The target is an aminoglycoside phosphotransferase domain-containing protein from Leotiomycetes.

Target sequence: MGKGREVVDSDIIPNLHKIRALALERDDVKPFSAFIAKLIEEAPALKRLPLFFGHLDINEMNVLVRENAEVTGVIDWELSPPPQPFGVACYCIQFFAGEIIDKVFRQRPEFEAIDRGFWAGLLEDTPTEIRDSLEANWETVQTAVMIGTIFKVMSIEGDEVFVSKIRLDALPTLMRYRIPALRGSRTAYSD

Starting minibinder sequence: MKRRSREELDAMLRERGLGTRPPPAPGRHRLRSSDIDAPDVSPLLAGVWLTEDDDGRPVLTPQLPKASPELREQIRAVADVLEEWLS

All structures and binding effects described here are computed predictions rather than experimental measurements.

The first design makes the binder substitution R30T, and predicted affinity is about the same. Arg30, in a loop, lies against the target's Met61 and hydrogen-bonds to its backbone. Threonine keeps the contact but loses the bond, which therefore seems dispensable. The starting sequence remains the best design so far.

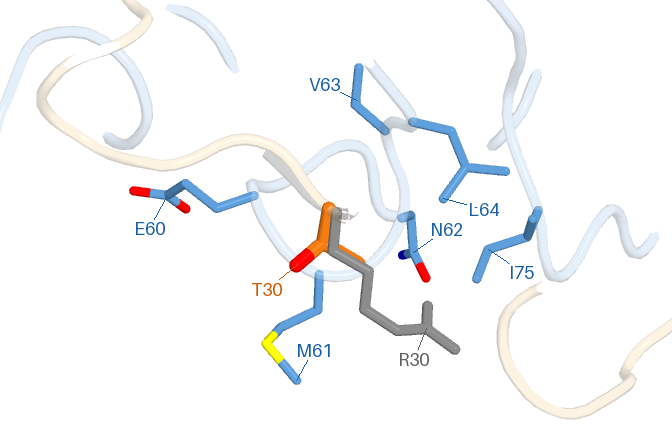
R30T is shown near the target's Met61, Leu64 and Ile75, with the old side chain gray, the new one orange and target residues blue. Here and below, any dashes link polar atoms that lie close in one sampled model; the text follows the consensus of the predictions, so the two can differ.

With R21N+V48W, the binder is predicted to bind more weakly, and neither substitution is kept. Loop position 21 only grazes the target, before and after. In the first strand, Trp48 retains valine's backbone hydrogen bond to the target's Phe53 and adds packing against Phe53 and Trp77. However, the binder's Leu18 and Ala46 lose interactions with Trp77, so the large ring may be displacing useful neighbors.

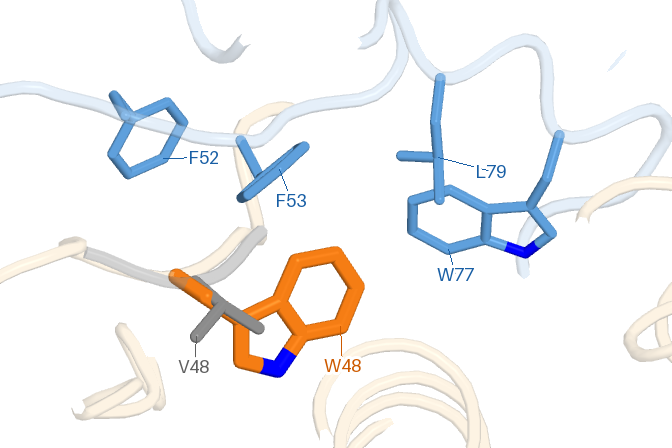
V48W is shown with the target's Phe52, Phe53, Trp77 and Leu79.

Q74F, in the binder's second helix, leaves predicted affinity essentially unchanged. Glutamine touches the target's Gly73 and Val74 and hydrogen-bonds to the Val74 backbone, whereas phenylalanine rests on Trp77. The binder's Leu18 and Ala46 again lose interactions with that tryptophan, so gains and losses may cancel. Gln74 stays.

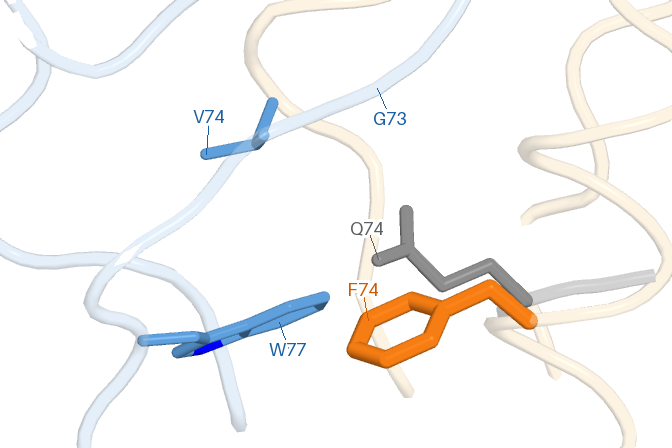
Q74F is shown with the target's Gly73, Val74 and Trp77.

Next comes R6L, in the first helix, and the design is about as likely to bind, by the model. Arginine lies against the target's Pro81, and leucine against Pro82 instead. A nonpolar side chain suits a proline surface, but the binder's Leu9 and Leu13 come away from the target's Leu79. The substitution is set aside.

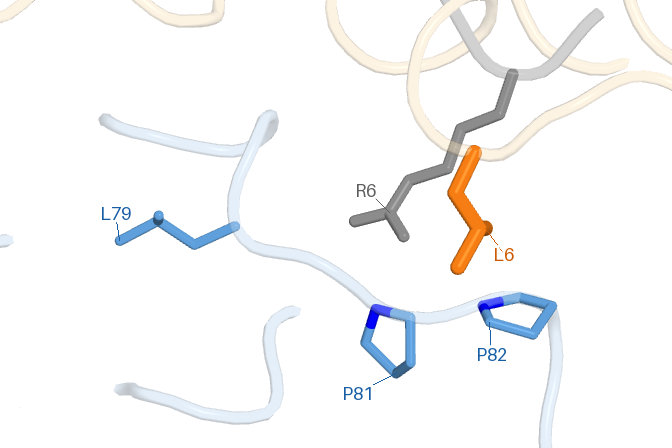
R6L is shown with the target's Leu79, Pro81 and Pro82.

The pair L31A+A46M gives a poorer predicted binder and is dropped. Both positions are in loops. Ala31 preserves leucine's backbone hydrogen bond to the target's Val63 and its contacts with Glu60, Val63 and Val65, but cannot reach Phe96. Met46 keeps alanine's contact with the target's Trp77 and adds Val74. Lost nonpolar packing at position 31 is a plausible cause, though added bulk at 46 could also matter.

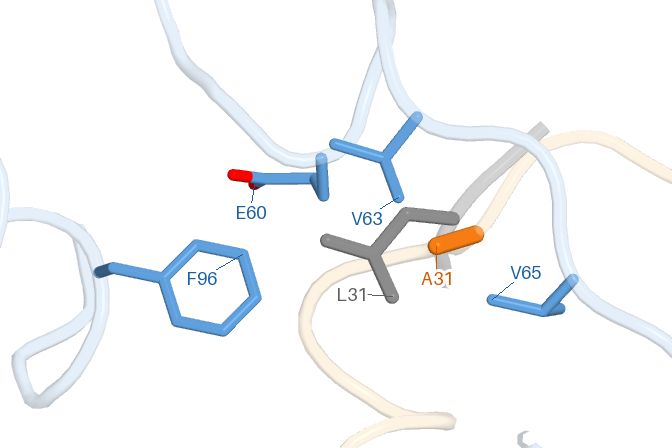
L31A is shown with the target's Glu60, Val63, Val65 and Phe96.

R3F+R30Y is predicted to bind more tightly. Arg3, in the binder's opening loop, has no lasting contact, while Phe3 settles against the target's Lys3, Leu51 and Pro83. Tyr30 exchanges arginine's interactions with the target's Met61 for packing on Leu64 and Ile75. Each ring covers largely nonpolar surface, which could explain the gain, but their contributions cannot be separated. The binder's Arg6 also forms hydrogen bonds to the target backbone at Glu78 and Ser80. This becomes the best design so far.

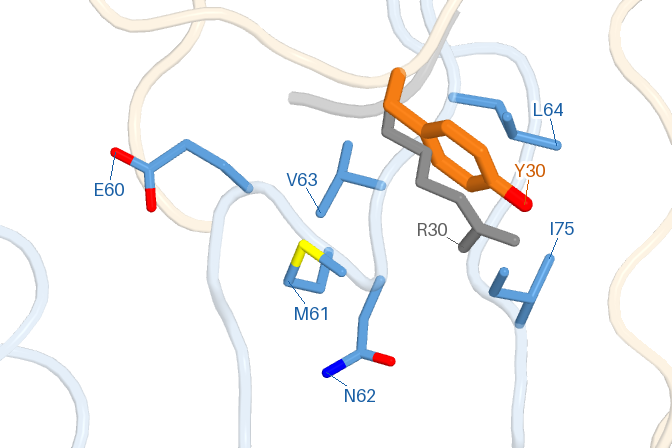
R30Y is shown with the target's Met61, Leu64 and Ile75.

Adding P43L+W49Y lowers predicted affinity. In this background, the binder's loop residue Pro43 fits against the target's Phe96, Ile114 and Phe118, while leucine merely brushes Val71. Trp49, in the first strand, sits among the target's Pro50, Phe52, Phe86, Thr126, Pro127 and Ile130. Tyrosine keeps all but Pro127 and hydrogen-bonds to Thr126. Both substitutions give up nonpolar contact, so either could be responsible, and neither is carried forward.

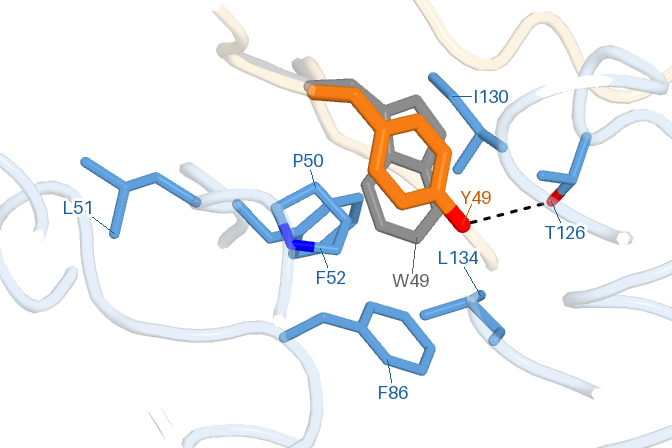
W49Y is shown with the target's Pro50, Phe52, Phe86, Thr126 and Ile130.

D40N yields a better predicted binder. Asp40, in a loop, makes no steady contact, but asparagine hydrogen-bonds to the backbone of the target's Ala69. Its amide can donate a hydrogen bond, which a charged aspartate cannot, and removing a negative charge may also help near the target's acidic Glu67 and Glu70. The surrounding loop adjusts, with the binder's Ile36 and Ala38 meeting the target's Ile114 and Ala113, respectively. Asn40 joins Phe3 and Tyr30 in the best design so far.

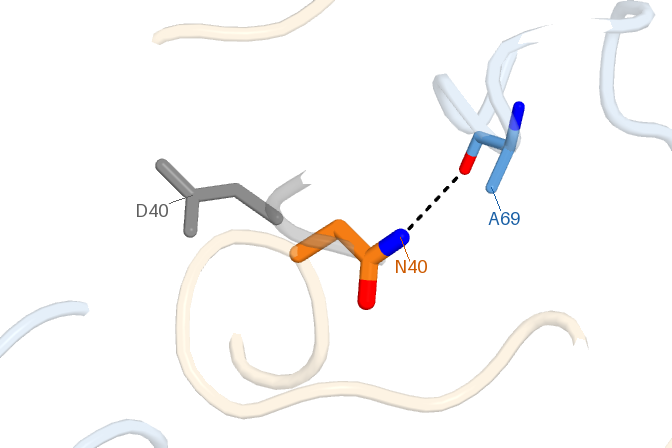
D40N is shown with the target's Ala69.

With V41I+W49R, predicted affinity is far lower, and the pair is discarded. In the loop, Ile41 keeps valine's contacts with the target's Phe96 and Phe118 but loses Ile114. Position 49 changes much more: of the target residues around tryptophan, arginine holds only Phe52, giving up Pro50, Phe86, Thr126 and Ile130. Replacing a broad ring with a flexible, charged side chain in this hydrophobic pocket is the likelier cause, although it is not tested alone.

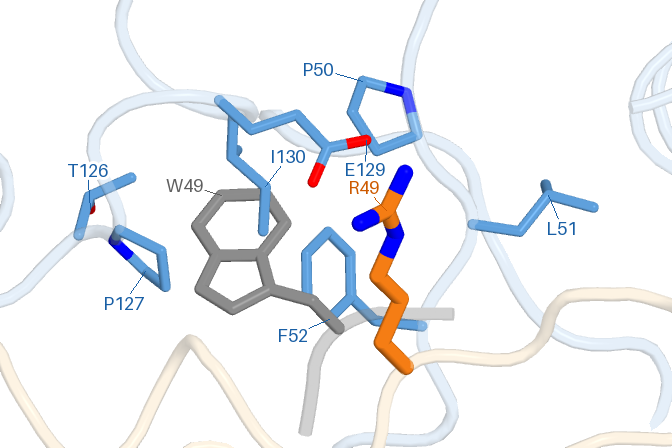
W49R is shown with the target's Pro50, Phe52, Thr126 and Ile130.

L82F, in the second helix, makes the design less likely to bind, by the model. Leucine and phenylalanine both contact the target's Phe53. The binder's Leu60 and Trp85 gain contact with that ring while its Leu9 loses it, a reshuffling that does not clearly explain the decline. Leu82 is retained.

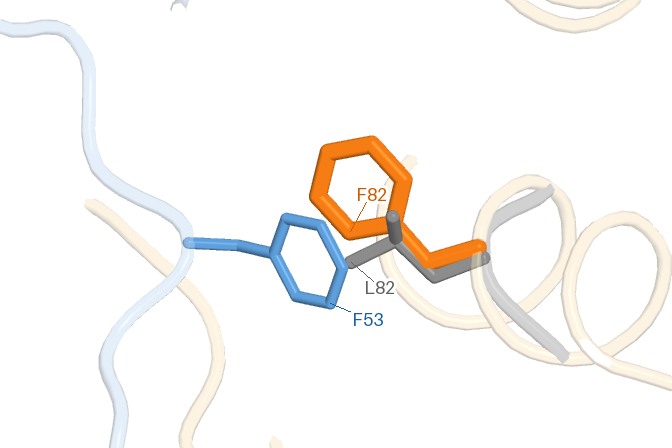
L82F is shown with the target's Phe53.

The combination R6I+Q74Y is predicted to bind more weakly and is not adopted. Ile6 trades arginine's hydrogen bonds to the target backbone at Glu78 and Ser80 for contact with Pro81. Tyr74 keeps glutamine's bond to the target's Val74 backbone and its contact with Trp77, and adds a hydrogen bond to Trp77. Meanwhile, the binder's Leu13 and Leu18 lose interactions with Trp77, and its Arg14 with Glu78. Those losses may matter, but neither substitution can be singled out.

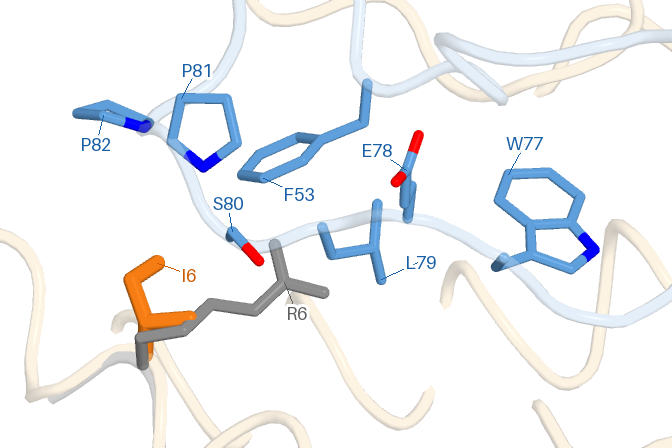
R6I is shown with the target's Trp77, Glu78, Ser80 and Pro81.

Predicted affinity holds about level with K66Y. Lys66, in a binder loop, forms a salt bridge with the target's Glu124, whereas tyrosine only skims Asp125. The bridge apparently contributes little, as is common for charge pairs that compete with water. The best design so far keeps its lysine.

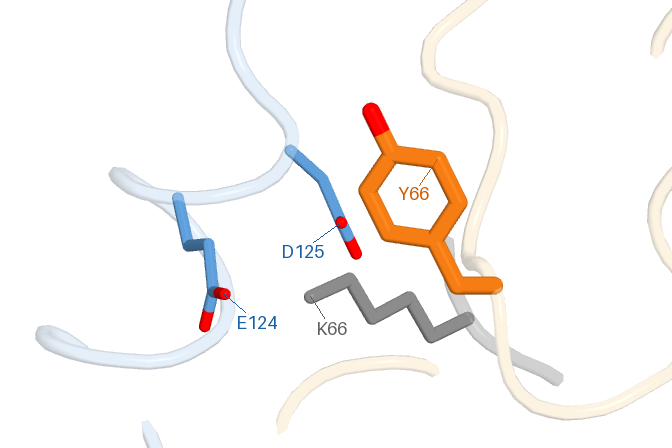
K66Y is shown with the target's Glu124 and Asp125.

S42K+L44K, both in the loop before the first strand, is a poorer predicted binder. Ser42 nestles against the target's Phe118, Gly121 and Leu122, where lysine finds no stable contact. Leu44 packs against the target's Val63, Val71 and Phe96, while its replacement hardly reaches Ile58 and Phe118. Long, charged side chains seem ill suited to this close-fitting nonpolar surface, and both original residues stay.

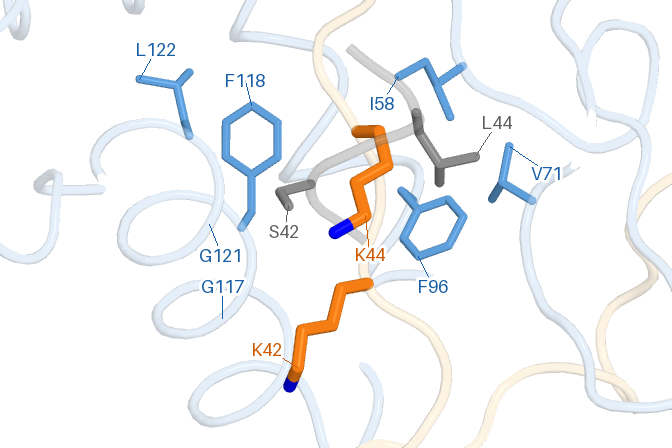
S42K and L44K are shown with the target's Ile58, Val71, Phe96, Phe118, Gly121 and Leu122.

Q74L+L82F also has lower predicted affinity than the best design so far and is left behind. Leu74 still touches the target's Trp77 but lacks glutamine's contact and backbone hydrogen bond with Val74. Phe82, like leucine, lies against the target's Phe53. Since L82F is unfavorable by itself, this result does not establish that Q74L does harm.

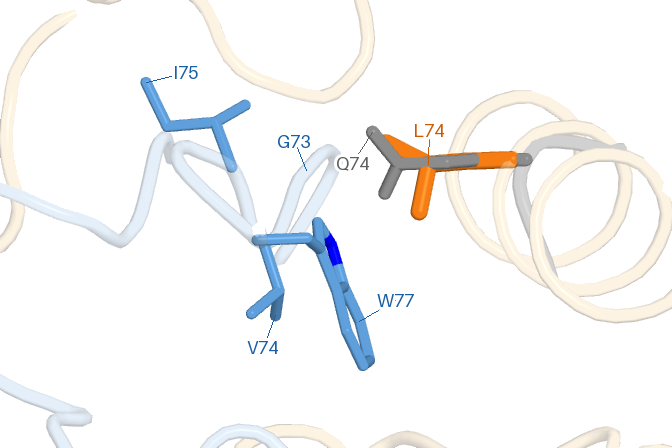
Q74L is shown with the target's Gly73, Val74 and Trp77.

With R6A+H29R, the design is more likely to bind, by the model, and both substitutions are kept. In its loop, Arg29 preserves histidine's packing and backbone hydrogen bond with the target's Val65. It adds a salt bridge to Glu67 and a hydrogen bond to that residue's backbone, as suits a long, positive side chain. Ala6 gives up arginine's bonds to the target's Glu78 and Ser80 and touches Pro81, while the binder's Leu9 and Leu13 return to the target's Leu79. The gain could come from either site or both.

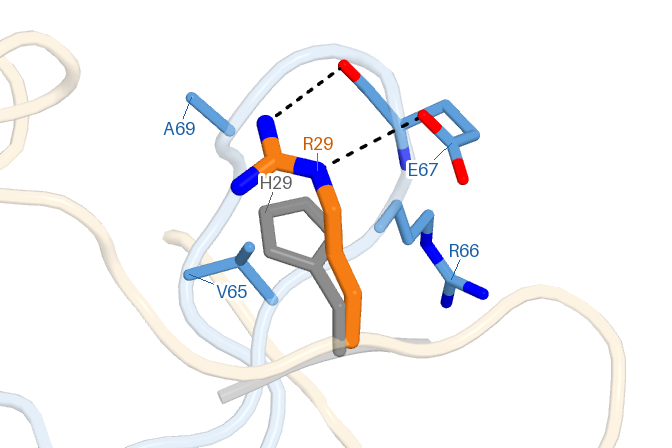
H29R is shown with the target's Val65, Arg66, Glu67 and Ala69.

This design is the best overall. It carries R3F+R6A+H29R+R30Y+D40N, is predicted to bind far more tightly than the starting sequence, and has a confidently modelled interface.

Final sequence: MKFRSAEELDAMLRERGLGTRPPPAPGRRYLRSSDIDAPNVSPLLAGVWLTEDDDGRPVLTPQLPKASPELREQIRAVADVLEEWLS

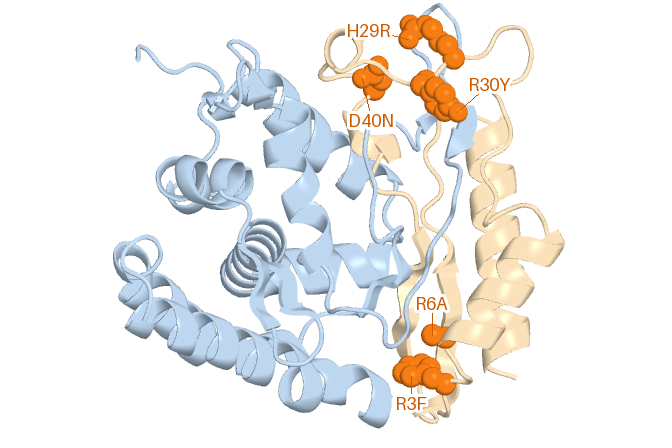
The final complex is shown with the target pale blue, the binder pale orange and the side chains that differ from the start as orange spheres.

For this target, the predictions favor a well-fitted nonpolar core. The binder's Trp49 supplies a large ring for the pocket around the target's Phe52, Phe86 and Ile130. Small Ser42 and hydrophobic Val41, Pro43, Leu44 and Leu45 cover the surface that includes the target's Val71, Phe96, Phe118 and Leu122. Leucine suits binder position 82, against the target's Phe53, and probably position 31, against Val63 and Val65. Backbone hydrogen bonds from binder residues 29, 31, 48 and 50 pair with the target's strands.

Around that core, the predictions favor asparagine at binder position 40, bonding to the target's Ala69 backbone. With support only from paired substitutions, they also favor aromatic rings at 3 and 30, alanine at 6, and arginine at 29 facing the target's Glu67. The binder's Lys66 salt bridge appears optional. The predictions argue against charged side chains at binder positions 42, 44 and 49, against phenylalanine at 82, and more tentatively against added bulk at 46 or 48 beside the target's Trp77.